The surface this nanobody covers is made mostly of loops, next to a few strands, on a DUF35 domain-containing protein from Sphingosinicella. The shown sequence may be a single domain of that protein.

Target sequence: MTIHLQTCTACGAHQYPERDLCRTCLSDALVRTENDGRGRLIAATTLHRSLEPDTALPLRIGTVALDADVRVIAFLGDGVQPGDRVALKAAADAEQNQVFTAEKDPADA

Starting nanobody: QVQLQESGGGLVQAGGSLRLSCAASGSTSSIDVAGWYRQAPGKEREFVAGINRDGDTYYADSVKGRFTISRDNDTVYLQMNSLKPEDTAVYYCAAAAEVGGNYFDIEPYWGQGTQVTVSS

Folding the sequences together gives this model.
Amino acid sequence: MTIHLQTCTACGAHQYPERDLCRTCLSDALVRTENDGRGRLIAATTLHRSLEPDTALPLRIGTVALDADVRVIAFLGDGVQPGDRVALKAAADAEQNQVFTAEKDPADA
Amino acid sequence: QVQLQESGGGLVQAGGSLRLSCAASGSTSSIDVAGWYRQAPGKEREFVAGINRDGDTYYADSVKGRFTISRDNDTVYLQMNSLKPEDTAVYYCAAAAEVGGNYFDIEPYWGQGTQVTVSS
């Protein structure tokens, strides 16, 4: 659906993961905000597994540059390549941290 | 590691001025943002001012127009004018650096603090 980032109310910068101080101005005026998770995939790693039939699907991960000027690591949906516009979805891990998956942005990424 | 040392604190009458300095040493080329916090007895540490690598400055509402932050390479300054008794606190310098392009694990470095006392 959406992702969450921290936003500094003093300078407007966004950041992830959550920290005590703003990475841009050092203010502690940080709030958790919803974000549409839209950005561009800038780097990817693809593992090939055609010779290991009982192993899980290839683990594809990459670095996404969000429009909010935040970089995050995400698992990649099928066919997502560097340069593509993507939208992130988040799920919680056991420690309630966000785990991102990037899929091609339907708006012709 | 970055080490921070404040100086310039002291006793001043209300309406007076002080200039704090924060000297940084160590691996200082990676510092992206620096600033000042203060803590009065019995209160939480509060943000005073910050300055980033591009020279943009940020101030708490309580000090805007009276305090000016500036930076000269490895030294951060806080010019404090029109001081009020409410400005009495220990002032801490802080600095932080980004680690890697797509990974931010910023741990701020803190100085030991310098006492500023404003008498009425």

Residues are numbered sequentially along each chain, with no antibody numbering scheme. At the start, the binder's V33, Y37 and F47 surround the target's L26, and its Y58 lies against the target's C11 and C25. The binder's P108 and W110 meet the target's L21, while its E98 and D105 form salt bridges with the target's R23 and R19, respectively.

All structures and changes in binding described here come from computation, and none has been measured. Each round makes one or more swaps in the baseline, the leading design at that point.

Round 1. What does A94F, at the base of the binder's CDR3, do to the starting design?

Result: The variant is predicted to bind far worse and is dropped. A94 only grazes the target's L26, and with phenylalanine there the complex cannot be modelled reliably. The ring is probably too large for the space beside that leucine.

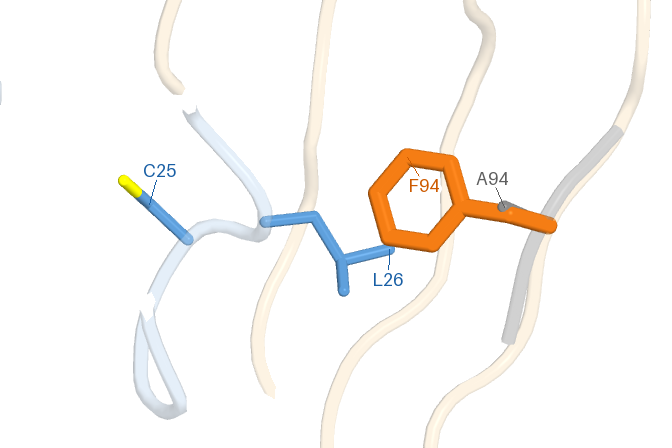
A94F, overlaid on the earlier design's pose near C25 and L26, with the old side chain gray, the new one orange and target residues blue. Each close-up shows one of several predicted models, with close polar atoms joined by dashes; the text counts only contacts that most of the models share.

Round 2. How does A94V fare at the same position?

Result: The modelled interface improves, and V94 enters the baseline. Valine lightly touches the target's L21 as well as L26, and the binder's Y58 gains contact with the target's T24. A small branched side chain seems to fill the gap near these leucines without crowding them.

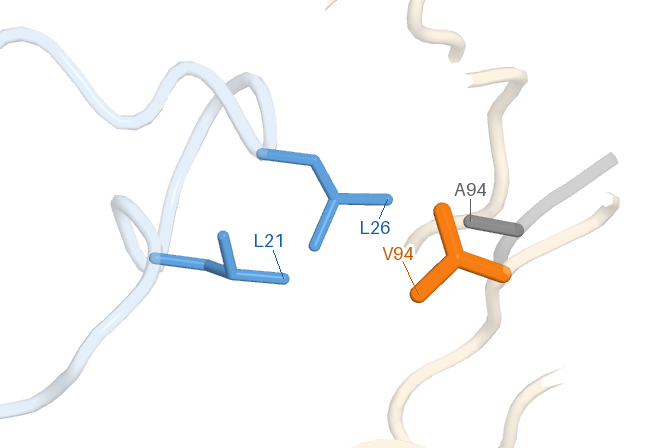
A94V with the target's L21 and L26.

Round 3. What follows from V94G+Y103D, both in CDR3?

Result: The predicted effect is strongly negative, so the baseline stays. No dependable binding arrangement emerges. Glycine removes the side chain that reached the target's L21 and L26, and aspartate replaces a ring that rested on the target's R71. Either loss could be responsible.

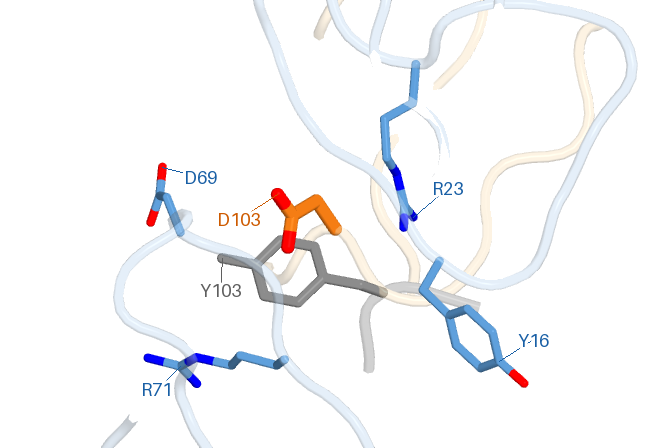
Y103D with the target's Y16, R23, D69 and R71.

Round 4. How does the complex respond to G50D+Y58D in CDR2?

Result: The pair is predicted to destabilize it severely and is discarded. In the baseline, G50 brushes the target's C25, and Y58 covers the target's C11, T24 and C25. The variant cannot be placed with confidence. Carboxylates are costly to bury against uncharged residues, though this round cannot apportion the blame.

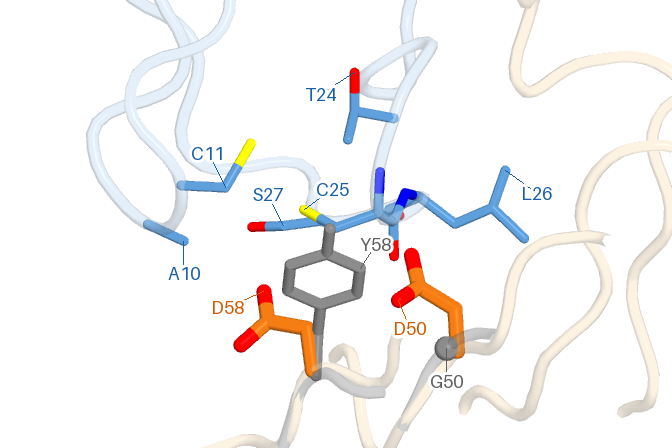
G50D+Y58D, overlaid on the earlier design's pose near the target's C11, T24, C25 and L26.

Round 5. What happens with Y58D alone?

Result: This variant is also predicted to bind far worse and is not kept. Its position on the target is again uncertain, so Y58D is enough to account for the previous outcome. A short, charged side chain presumably cannot replace the broad surface that tyrosine lays over the target's C11, T24 and C25.

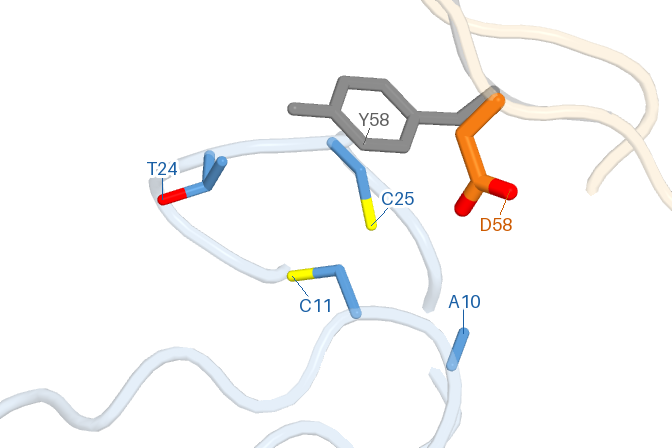
Y58D, overlaid on the earlier design's pose near the target's A10, C11, T24 and C25.

Round 6. What is the effect of V94A+N102Y in CDR3?

Result: The modelled interface deteriorates, and the baseline is retained. N102 only skims the target's T63, whereas Y102 hydrogen-bonds to it and lies against both T63 and I73. Meanwhile, A94 gives up valine's light contact with the target's L21. Undoing the favorable swap of round 2 may outweigh the new contacts, but the tyrosine's own effect is not isolated.

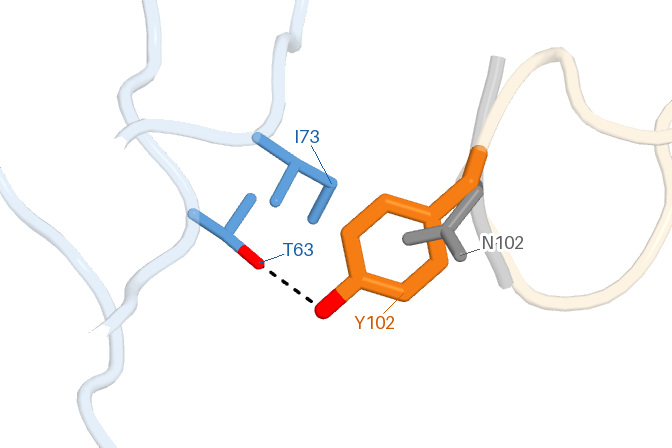
N102Y with the target's T63 and I73.

Round 7. How does D32E+A34S, in CDR1, compare with the baseline?

Result: It is predicted to bind better, and both swaps join V94 in the baseline. D32 has no consistent target contact, but the longer E32 forms a salt bridge with the target's R23. S34 grazes the target's L26 just as alanine did.

The binder's V33 and F104 also engage R23, the latter through a backbone hydrogen bond, and F104 meets the target's T63. The binder's Y58 loses the target's C11. Closer engagement of R23 is a plausible explanation, although neither swap can be credited alone.

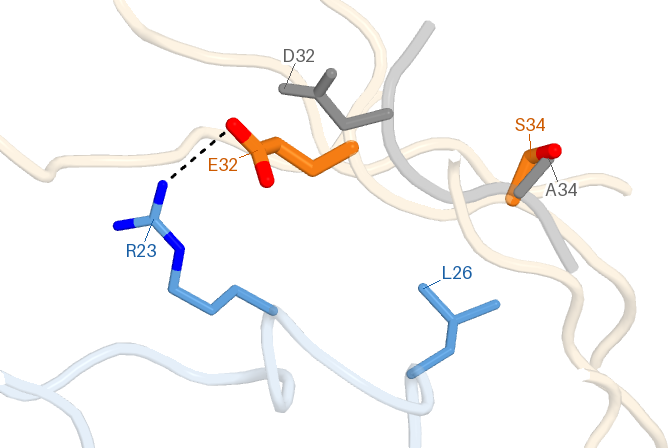
D32E+A34S with the target's R23 and L26.

Round 8. What does Y58R do in CDR2?

Result: Predicted binding is about the same, so tyrosine stays. Y58 rests on the target's T24 and C25, while R58 instead hydrogen-bonds to the backbone of C25. Elsewhere, the binder's E107 gains a salt bridge with the target's R19, and its E32 loses the one with R23. Unlike aspartate, arginine is long and donates hydrogen bonds, which may let it compensate for the missing ring.

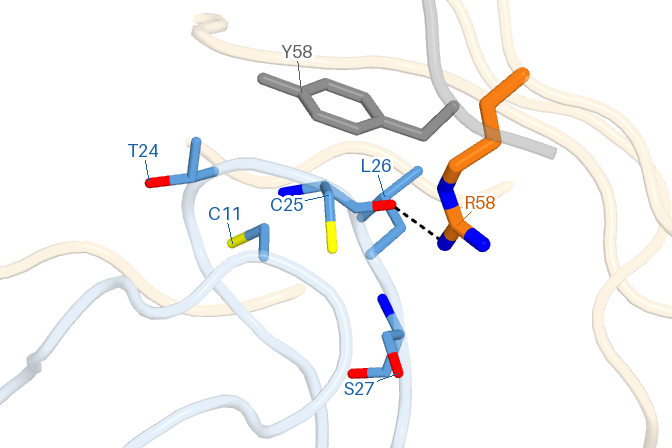
Y58R with the target's C11, T24 and C25.

Round 9. How does G35Q, at the end of CDR1, affect the complex?

Result: The predicted effect is strongly negative, and G35 is kept. Glycine sits just within reach of the target's L26, and the glutamine variant yields no trustworthy model of the complex. The leucine probably needs the room left by glycine's lack of a side chain.

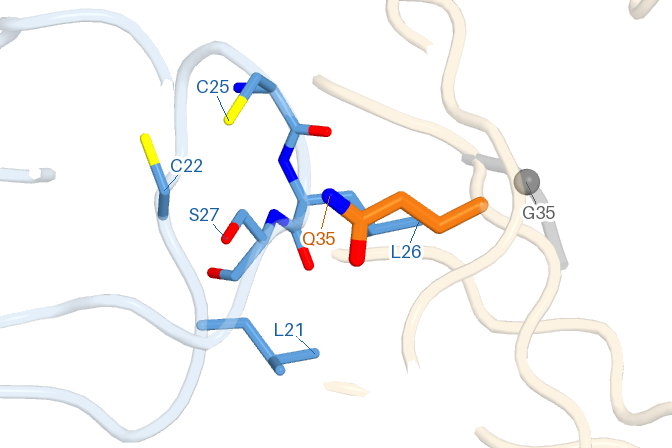
G35Q, overlaid on the earlier design's pose near the target's L21, C25 and L26.

Round 10. What about G35I+E98F, in CDR1 and CDR3?

Result: The design is predicted to bind far worse, leaving the baseline unchanged. Again the binder has no well-defined placement. E98 makes no steady target contact in this baseline, whereas G35 borders the target's L26. Together with round 9, this suggests that bulk at position 35 is poorly tolerated whether polar or hydrophobic, though E98F may contribute.

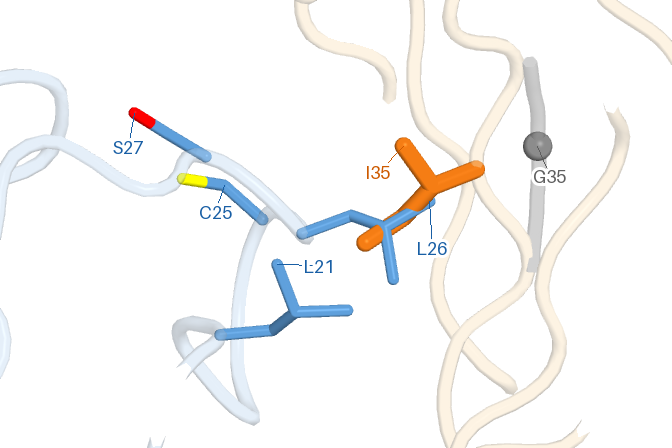
G35I, overlaid on the earlier design's pose near the target's L21, C25 and L26.

Round 11. How does Y58N fare in CDR2?

Result: The modelled interface deteriorates sharply, and the swap is rejected. Tyrosine's contact with the target's T24 and C25 shrinks to a faint touch on C25. The salt bridges shift as they did with Y58R, so they do not explain the difference. Reach probably does: tyrosine and arginine span the distance to the target, while asparagine and aspartate seem too short.

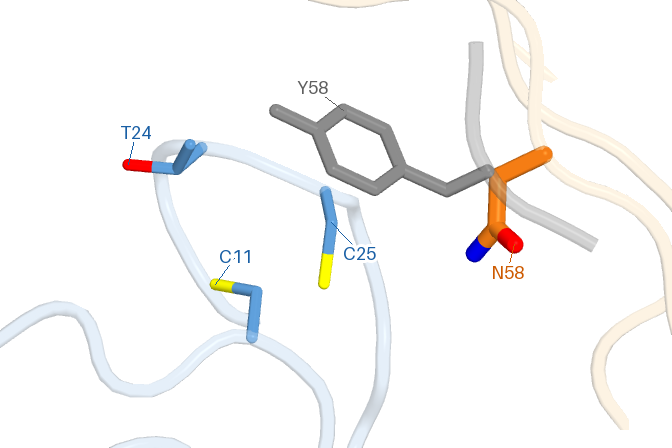
Y58N with the target's C11, T24 and C25.

Round 12. What comes of E32Q+D105A, which removes an acidic residue from each of CDR1 and CDR3?

Result: The predicted effect is roughly neutral, and the baseline stands. Q32 only brushes the target's R23, without a salt bridge. A105 keeps aspartate's contact with the target's P17 but loses its bridge to R19. The binder's E107 now pairs with R19, and its W110 meets the target's L21, perhaps offsetting the losses. Neither original salt bridge appears indispensable.

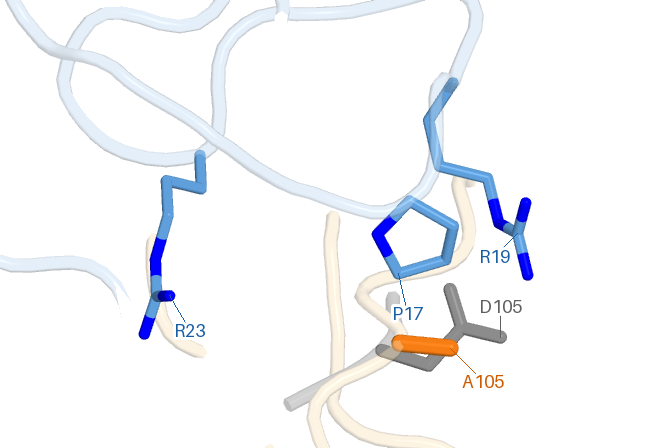
D105A with the target's P17, R19 and R23.

Round 13. What does V33H do in CDR1?

Result: It is predicted to destabilize the complex greatly, so valine remains. V33 nestles against the target's R23, T24, C25 and L26, while the histidine variant cannot be positioned reliably. A wider, more polar ring probably fits poorly against this stretch of loop.

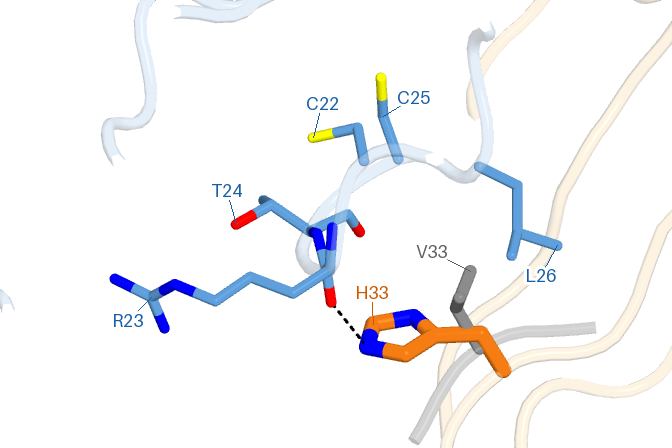
V33H with the target's C22, R23, T24, C25 and L26.

Round 14. How does G50E, in CDR2, change the prediction?

Result: The variant is predicted to bind far worse and is set aside. G50 lies at the edge of contact with the target's C25 and L26, and glutamate leaves the binding arrangement unresolved. It likely forces both bulk and charge into a tight, largely nonpolar spot.

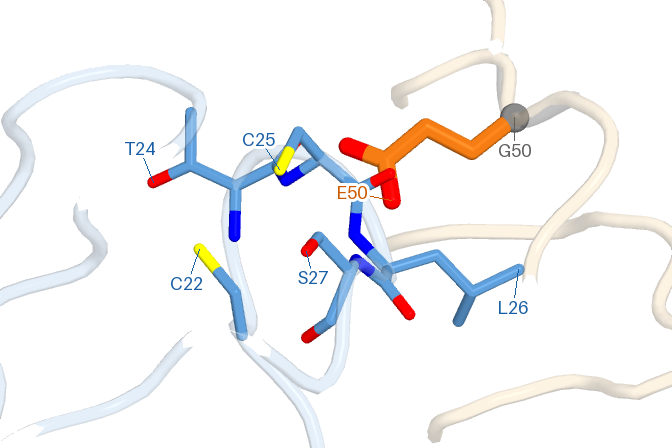
G50E, overlaid on the earlier design's pose near the target's C25, L26 and S27.

Round 15. What is the effect of I106L in CDR3?

Result: The predicted effect is negative, and I106 stays. Isoleucine contacts the target's R19 and R23, but leucine keeps only R23. The binder's E32 loses its salt bridge, and its V33 loses the target's R23 and C25, despite new contacts for its F104 and W110. Since the two side chains are isomers, branching probably matters here, perhaps by shaping the loop.

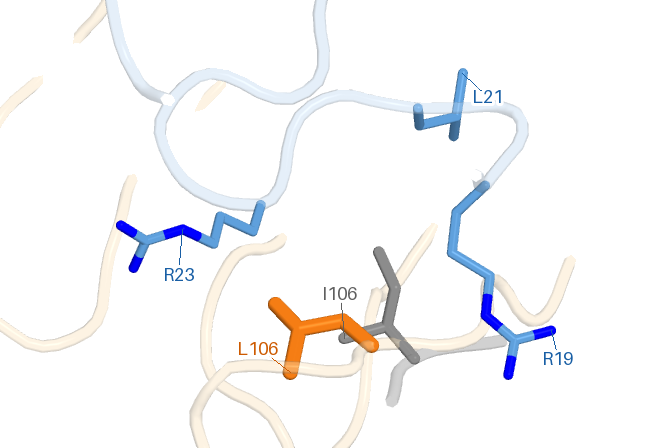
I106L with the target's R19, L21 and R23.

Round 16. How does the complex respond to P108F in CDR3?

Result: The swap is predicted to stabilize it greatly, and F108 enters the baseline. Proline only grazes the target's L21, whereas phenylalanine settles against R19, L21, C22, R23 and L26. The ring appears to fill a hollow lined by the leucines and the nonpolar stems of the arginines.

The binder's Y103 also gains contact with the target's R23 and a hydrogen bond to the backbone of its R71. The E32 salt bridge disappears, another sign that it is not essential.

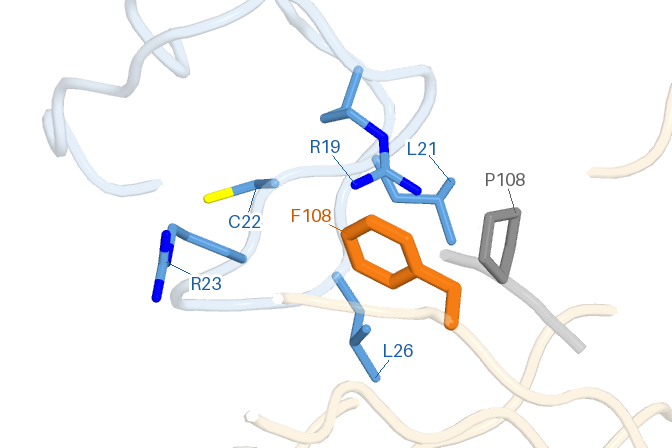
P108F with the target's R19, L21, C22, R23 and L26.

Round 17. What follows from V33E+G50M, in CDR1 and CDR2?

Result: The design is predicted to bind worse and is not adopted. E33 keeps valine's contacts with the target's T24 and L26 but loses C25. M50 presses against C25 and L26, where glycine only brushed C25. The binder's F47 loses the target's S27, and its V94 loses L26.

A plausible complex is still modelled, so position 50 may accommodate a flexible nonpolar chain more readily than an acid. Either swap could cause the decline.

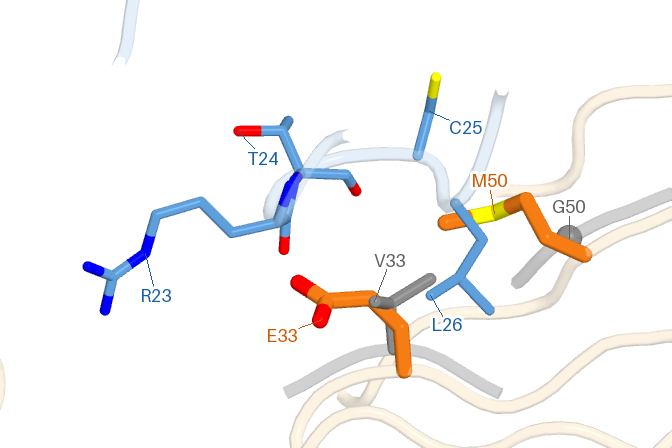
V33E+G50M with the target's R23, T24, C25 and L26.

The best design overall is the one from round 16, carrying D32E+A34S+A94V+P108F. It is predicted to bind far better than the starting nanobody, and its interface is modelled with confidence.

Final nanobody: QVQLQESGGGLVQAGGSLRLSCAASGSTSSIEVSGWYRQAPGKEREFVAGINRDGDTYYADSVKGRFTISRDNDTVYLQMNSLKPEDTAVYYCVAAAEVGGNYFDIEFYWGQGTQVTVSS

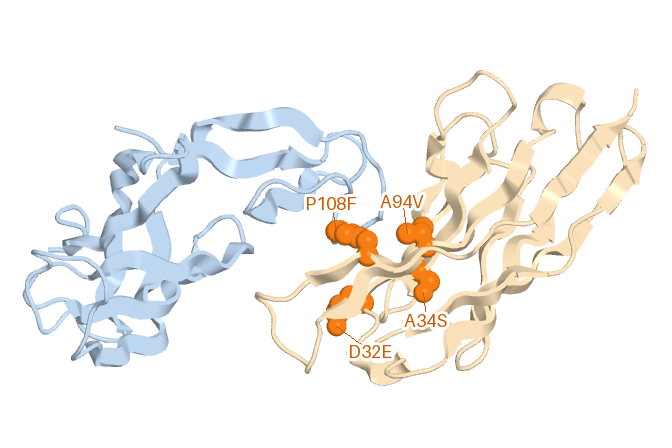
The whole final complex, with the target pale blue, the binder pale orange and the side chains that differ from the start as orange spheres.

The predictions favor a binder that closely encloses the target's loop from R19 to D28, especially L21 and L26. On the binder, this means an aromatic ring at 108, compact valines at 33 and 94, and a long side chain, tyrosine or arginine, at 58 to reach the target's C25. The framework residues Y37, F47 and W110 complete the enclosure, with Y37 hydrogen-bonding to the target's backbone, although none of them is varied here.

In CDR3, the favored design lays Y103 and F104 against the target's strands around R71, and isoleucine is preferred to leucine at 106. The binder's E98 and E107 pair with the target's R23 and R19, but the salt-bridge partners change between designs and seem less decisive than fit.

The predictions favor keeping glycine at the binder's positions 35 and 50. They argue against phenylalanine at 94, histidine at 33, glutamate at 50 and short polar side chains at 58. Added bulk appears to pay off where the target leaves a hollow, as at 108, and to cost dearly where the binder already sits close to the target's C25 and L26.